Reading the interface of a minibinder against a sea anemone UspA domain

The starting design is a 79-residue minibinder that lays a sheet of strands against a long helix of its target, a UspA domain-containing protein from Actiniaria. All structures and binding effects here are computed estimates that only experiments could confirm.

Target sequence: MSAGEKRRVVIPVDGSQHSERAFNWYRQHVHEPGDEVLIIHTQEQPTIPSSPYAYGGTVLPDEWNKAVDECIVNAKKLIEEYNKKCKEQGMTCRLFKGSGQPGETICQLAKDLSAKHVVMGSRGCGTIRRTLLGSVSDYCVHHSSVPVTVIPPTKKRQEK

Starting design: NHHRHQRLLGILAPSLRRRGVEEVLDMKDLLPNLVKVRVRDKRGRRLIYVYDNFDGRWRLFASVDAEGMLKWAPNPYRN

A model of the two together, with the target as the first chain:
């Protein structure tokens, strides 16, 4: 047993049932005492305006501000949710918010912190697709330097 | 509201100065205990901080560049 070594696992979360299922799968089937779970919140950026002078002052357009506000609120709620989940399960975790493109951010975090494994859902929030992989998981499978486990969707498509 | 935001600014003024904030541009309640604060720092950068009244912490969430593009700050919730 290597003293002082800590196995790190990256688990991207976005508030969807897909990411929650991936977290639960890791907890139930892979987790070992001593693991450090790196929870990274991935979130799409708000629409970015093309005109710099429109945002050079002290006020941003209402629609853009609303999108930013929603991102902040959602991040706060999700981070609190996973911090609580980890504490209740006795898991050591570190919580991250990704910047930039989600797939790139996930892969970079795994590399930067020498994680051994990425465990993620196949799809993200609100997406119903005919393919198995959404864009983020597809990116990670193709670009990760460490093993990626992708948890498939349930057999049911979407329930009301 | 204006009164609660003014009281909050008074409490937070030392922290804002330590962070290099030169001007508070806007304050908005996102939730009863979560306040978005847009600022300009002494270097002219426009920043979005979020104050969480439950834990008393300021977290840098984003900067806005000259073109109006939002760039999320890394790790606002690291311990």

The binder's Leu30, Leu31, Leu34, Val50 and Phe61 cover a patch formed by target Ile72, Val73 and Lys76. Its Lys28 and Lys36 form salt bridges with target Asp69, while its Asp52 pairs with target Lys76 and lies near the like-charged Glu80. Binder Leu70, Trp72, Pro76 and Tyr77 extend the contact along the helix and toward target Lys97 and Ser99. Every mutant is built on and compared with the running best, initially this design, and mutations always name binder residues.

What does p.Asn33Asp do in a binder loop?

Prediction: The mutant ranks far worse and has no reliable pose. Asn33 has no steady contact to lose, so the contacts do not explain this. The added negative charge may be unwelcome near the target's acidic residues.

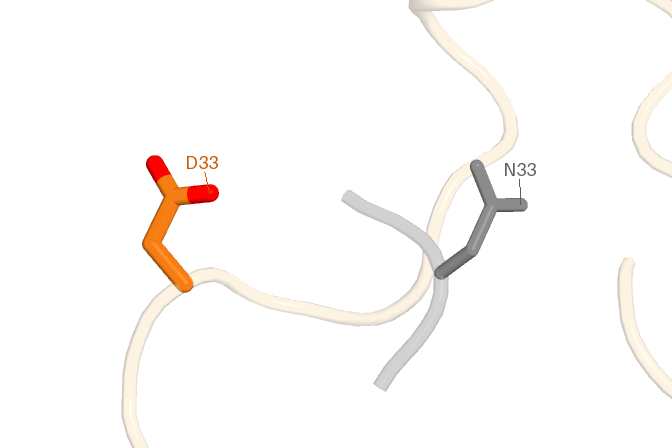
The p.Asn33Asp mutant laid onto the earlier pose, with the old side chain gray and the new one orange; target residues, blue in the close-ups, are too distant to appear here. The close-ups each come from a single predicted structure, whose polar contacts are dashed; the text goes by what most predictions agree on, which may be fewer bonds.

How does p.Phe61Lys fare in the fourth strand?

Prediction: It ranks better and becomes the running best. Phe61 rests against target Ile72 and Lys97, whereas Lys61 finds no lasting partner. The binder shifts, bringing its Leu34 onto target Ile72 and Val73 and its Leu31 onto target Lys76, while its Leu30, Leu70 and Pro76 give up contacts. The gain may come from this reseating.

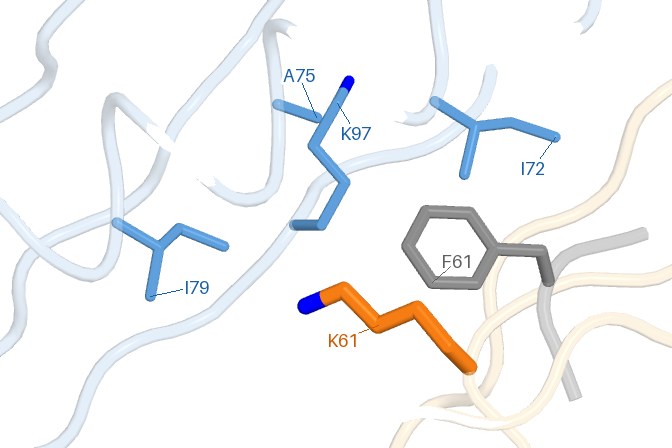
The p.Phe61Lys site with target Ile72, Ala75, Ile79 and Lys97.

What follows from p.Lys61Leu at the same position?

Prediction: The complex is expected to be greatly destabilized. Leu61 reaches target Ile72, but the pose moves and the contacts just gained by binder Leu31 and Leu34 disappear. A new hydrophobic contact can apparently cost more elsewhere than it brings.

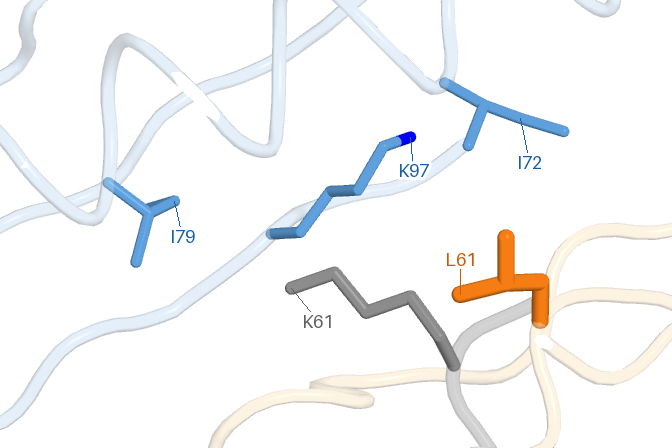
The p.Lys61Leu site with target Ile72, Ile79 and Lys97.

What is the effect of p.Leu31Glu/p.Asp52Ser?

Prediction: This pair ranks far worse. Glu31 forms a salt bridge with target Lys76, replacing the leucine's packing against Val73, Lys76 and Lys77, while Ser52 loses the aspartate's bridge to that same Lys76. Binder Leu34 also leaves the helix. Moving the charge seems a poor trade, though this mutant cannot separate the mutations.

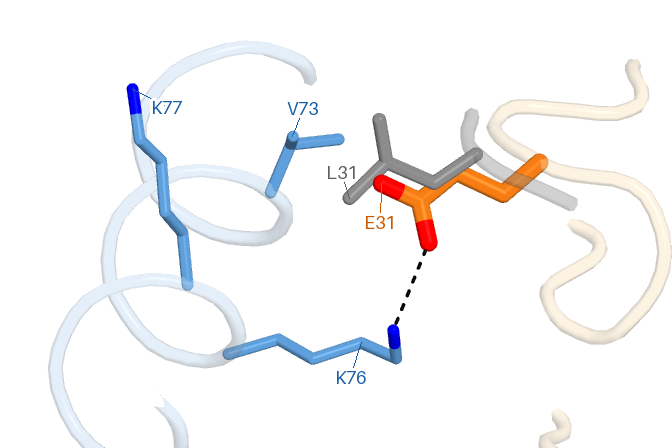
The p.Leu31Glu site with target Val73, Lys76 and Lys77.

How does the binder respond to p.Leu30Ile/p.Leu34Ala?

Prediction: It ranks far worse, with no dependable placement on the target. Leu30 had covered target Asp69 and Val73, and Leu34 target Ile72, Val73 and Lys76. Reshaping one and shortening the other probably disrupts the hydrophobic center of the interface.

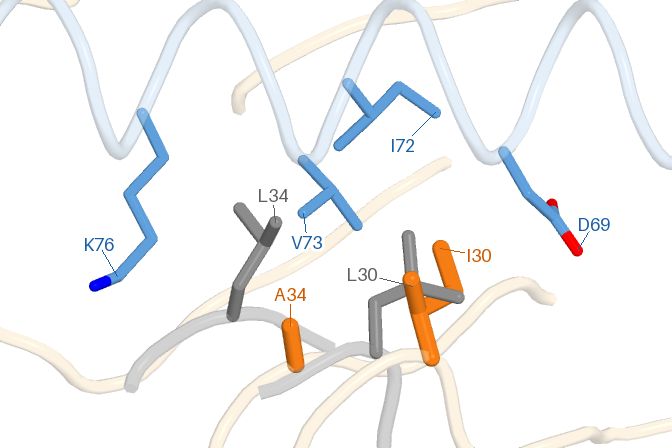
The p.Leu30Ile/p.Leu34Ala sites with target Asp69, Ile72, Val73 and Lys76.

What happens with p.Leu34Gln/p.Arg38Asn in the second strand?

Prediction: A large destabilization is computed. Gln34 only grazes the target residues that the leucine covered, and position 38 stays marginal near target Asn65. In the shifted pose, binder Asp52, Trp72 and Tyr77 each lose some packing. A polar amide on a hydrophobic patch is the likelier cause, but both mutations are present.

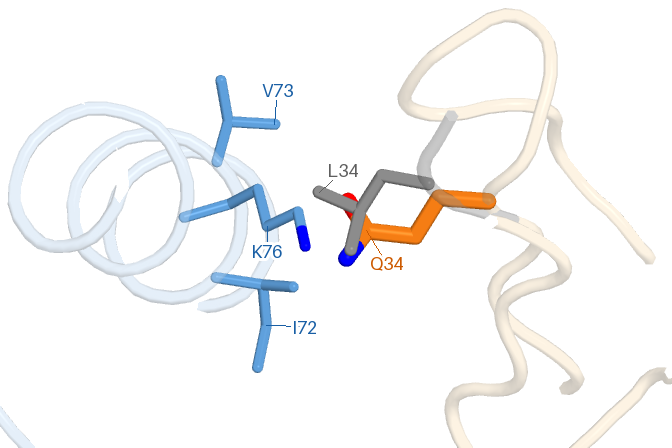
The p.Leu34Gln site with target Ile72, Val73 and Lys76.

What about p.Arg38Lys?

Prediction: The ranking is essentially unchanged, and the running best stays. Both side chains are long and positive and merely brush target Asn65, so little is at stake.

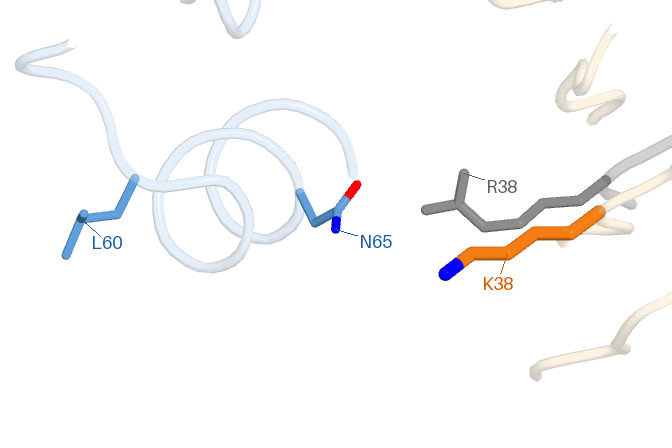
The p.Arg38Lys site with target Leu60 and Asn65.

Where does p.Arg46Ala/p.Phe54Lys rank?

Prediction: It ranks worse. Ala46 keeps the arginine's contact with target Gly57, but Lys54 loses the phenylalanine's packing against target Glu80, Asn83 and Leu95. The pose shifts, putting binder Lys61 near the like-charged target Lys97. Losing the ring may matter most, although neither mutation is isolated.

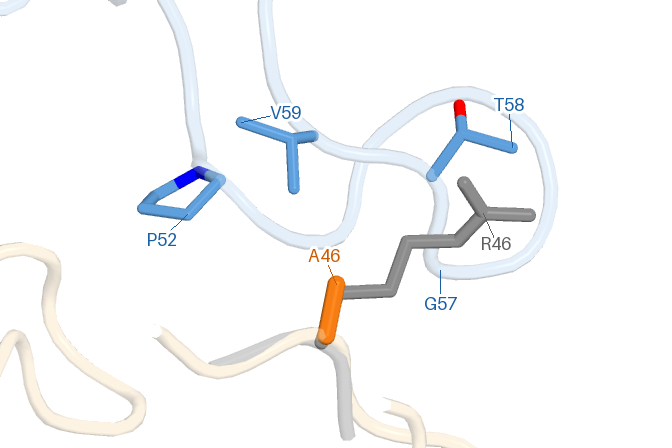
The p.Arg46Ala site, with the old binder laid onto the new pose, beside target Pro52, Gly57, Thr58 and Val59.

What does p.Asp52Ser do by itself?

Prediction: It is expected to destabilize the complex strongly. Ser52 hydrogen-bonds to target Lys76, but the salt bridge and packing are gone, and binder Phe54 parts from target Glu80. A neutral hydroxyl appears to be a weak substitute for a carboxylate. This mutation alone could account for its earlier pair's result.

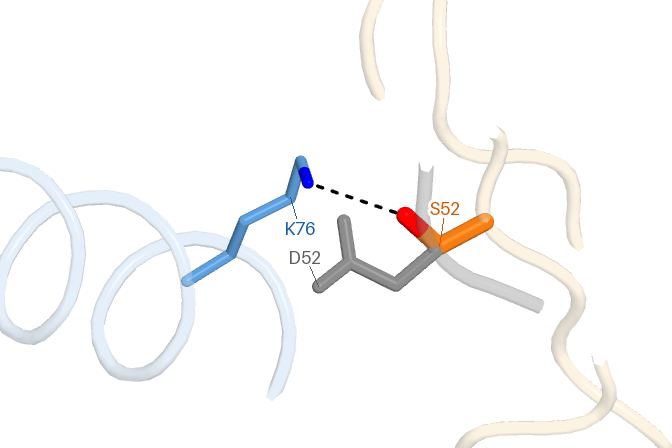
The p.Asp52Ser site with target Lys76.

And p.Leu30Ile by itself?

Prediction: This mutant ranks far worse. Ile30 keeps target Asp69 but loses Val73. As the binder shifts, its Leu31 and Leu34 also leave target Val73. Isoleucine is hydrophobic like leucine but branches closer to the backbone, so shape seems to matter here.

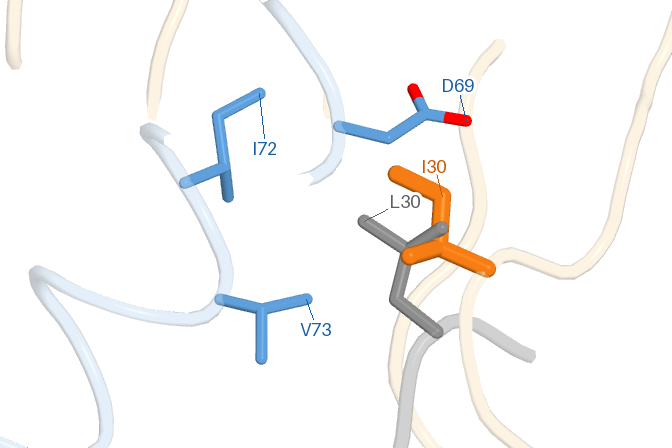
The p.Leu30Ile site with target Asp69, Ile72 and Val73.

What comes of p.Gly68Pro/p.Pro76Leu?

Prediction: The ranking falls a long way, and no convincing pose emerges. Gly68 only skims target Tyr53 and Trp64, and Pro76 has no steady partner, so lost contacts explain little. Adding one proline and removing another may distort the binder's backbone.

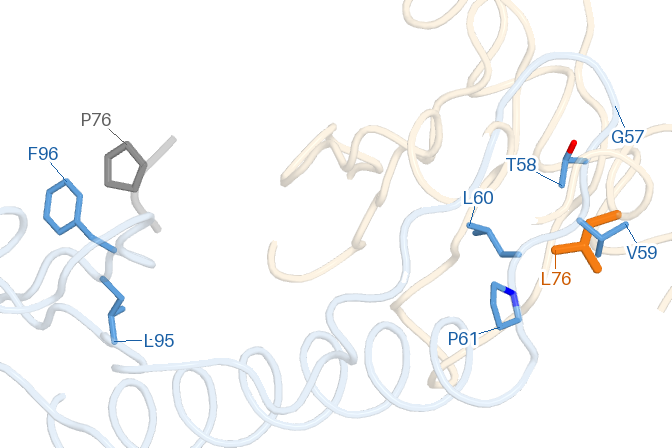
The p.Pro76Leu site, with the mutant laid onto the earlier pose, beside target Gly57 to Pro61, Leu95 and Phe96.

How does p.Leu70Val fare in the fifth strand?

Prediction: It ranks worse. Val70 gains a backbone hydrogen bond to target Gln45 but gives up the leucine's contact with target Ile72, presumably because it is too short.

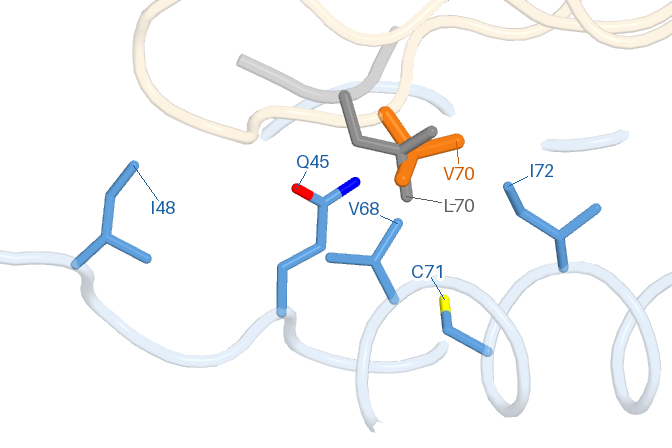
The p.Leu70Val site with target Gln45, Ile48, Val68, Cys71 and Ile72.

What is the outcome of p.Leu70Val/p.Lys71Phe?

Prediction: This too ranks below the running best. Val70 again bonds to target Gln45 and now touches Pro46, but still misses Ile72. Phe71, like the lysine, hardly meets target Ser99. Extra contacts from binder Met69 and Trp72 apparently do not make up the loss.

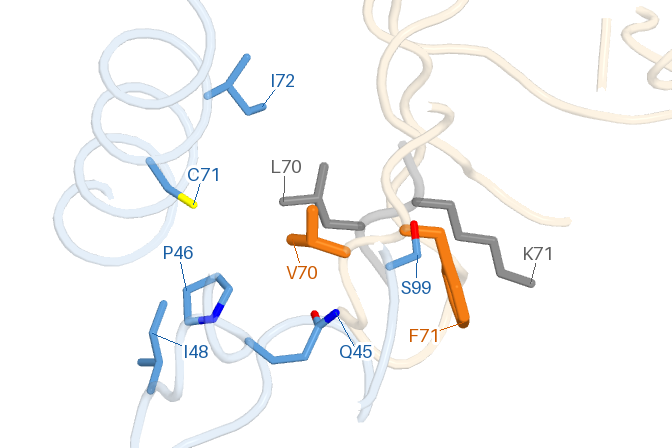
The p.Leu70Val/p.Lys71Phe sites with target Gln45, Pro46, Ile48, Cys71, Ile72 and Ser99.

What does p.Leu34Gln do alone?

Prediction: Severe destabilization is computed, with no reliable pose. The glutamine therefore needs no help from p.Arg38Asn to do harm. Target Ile72, Val73 and the aliphatic stem of Lys76 seem to require a nonpolar partner.

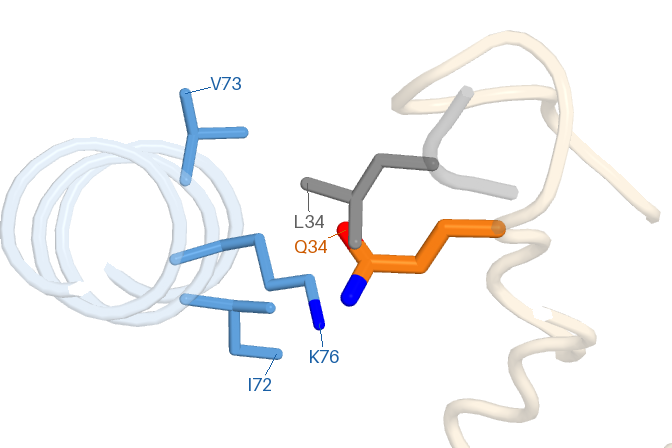
The p.Leu34Gln site with target Ile72, Val73 and Lys76.

How does p.Ser15Asp/p.Lys61Phe compare?

Prediction: It ranks far better, and both mutations pass into the running best. Where Lys61 had no steady contact, Phe61 lies against target Ile72, Ala75, Lys76 and Lys97. Binder Asn33 gains a hydrogen bond to target Glu80, binder Asn53 a backbone bond to target Lys76, and binder Trp72 a contact with target His41.

Phe61 is the starting residue, however, so its return cannot be the whole story. Position 15, in the binder's first helix, has no steady target contact as either serine or aspartate. Any influence from it is presumably indirect.

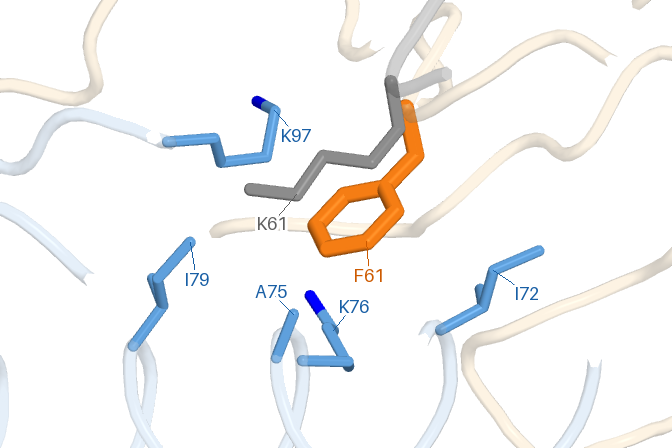
The p.Lys61Phe site with target Ile72, Ala75, Lys76, Ile79 and Lys97.

What results from p.Leu34Gly/p.Asn75Ser?

Prediction: The mutant ranks far worse and cannot be placed with confidence. Glycine removes the side chain covering target Ile72, Val73 and Lys76, whereas Asn75 only grazed target Lys97. The other changes at position 34 point to the glycine, though it is not tested alone.

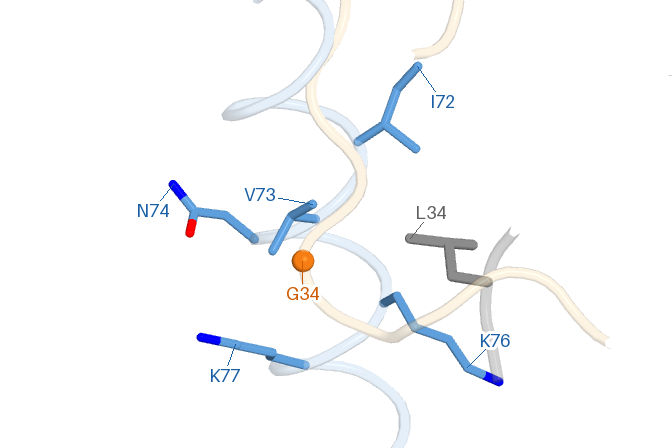
The p.Leu34Gly site, with the mutant laid onto the earlier pose, beside target Ile72, Val73, Asn74, Lys76 and Lys77.

How does p.Phe54Asn affect the complex?

Prediction: A large loss of stability is expected. Phe54 leans on target Asn83, while Asn54 holds nothing steadily. The binder shifts, its Asn33 losing target Glu80 and its Leu34 losing target Ile72 and Val73. As the lysine mutant also suggests, the ring may keep the sheet seated.

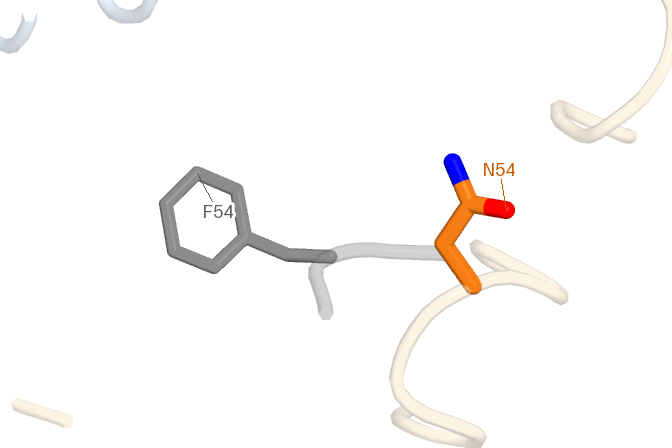
The p.Phe54Asn site, with the old binder laid onto the new pose and no target residue close enough to draw.

What does p.Lys36His do?

Prediction: It ranks far worse, leaving no trustworthy pose. Lys36 lies against target Asp69 and forms a salt bridge with it. Histidine, shorter and mostly neutral, probably supplies neither the reach nor the charge.

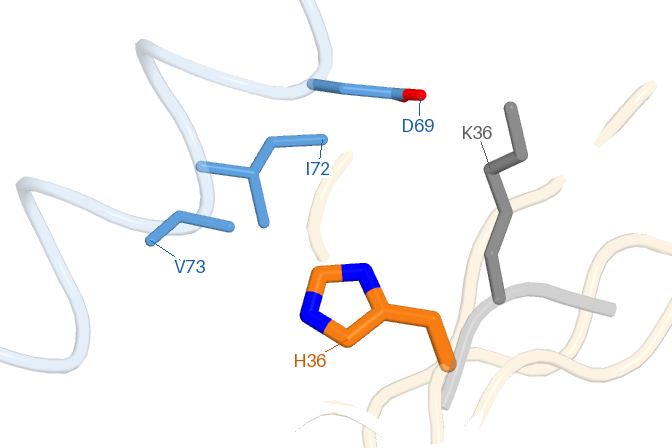
The p.Lys36His mutant laid onto the earlier pose, with target Asp69, Ile72 and Val73.

The overall best is the p.Ser15Asp/p.Lys61Phe mutant, which has a confidently predicted interface and ranks far better than the start. Because position 61 has reverted, it differs from the start only by p.Ser15Asp. That comparison credits Asp15 with the net gain, although the contacts do not reveal how it acts.

Final design: NHHRHQRLLGILAPDLRRRGVEEVLDMKDLLPNLVKVRVRDKRGRRLIYVYDNFDGRWRLFASVDAEGMLKWAPNPYRN

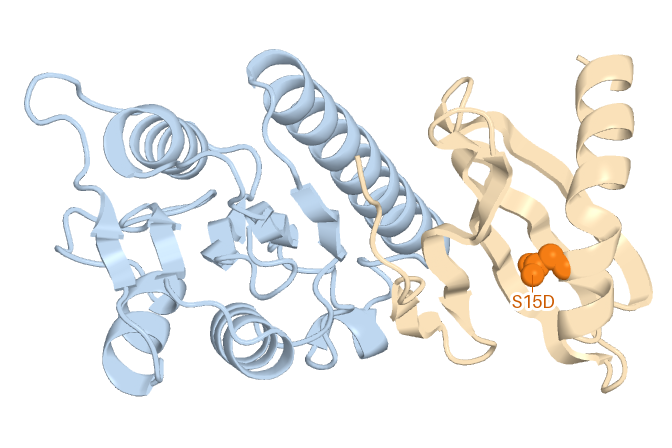
The whole final complex, with the target pale blue, the binder pale orange and the side chain that differs from the start shown as orange spheres.

For this target, the predictions favor a hydrophobic cover over its Ile72, Val73 and Lys76, with leucines at binder positions 30, 31, 34 and 70. They favor opposite charges alongside, with binder Lys36 facing target Asp69 and binder Asp52 facing target Lys76. Phenylalanine suits binder position 54, and also position 61 when Asp15 is present. In the final model, binder Trp72 and the loop from Pro76 to Asn79 extend the interface along target Met91 to Ser99, though their contribution is largely untested.

The predictions argue against polar or tiny residues at binder position 34, branching near the backbone at 30 or 70, aspartate at 33, leucine at 61, loss of the ring at 54, and loss of the charge at 36 or 52. Peripheral position 38 accepts lysine for arginine. A new contact is worth having in these models mainly when the central leucines stay seated on the target helix.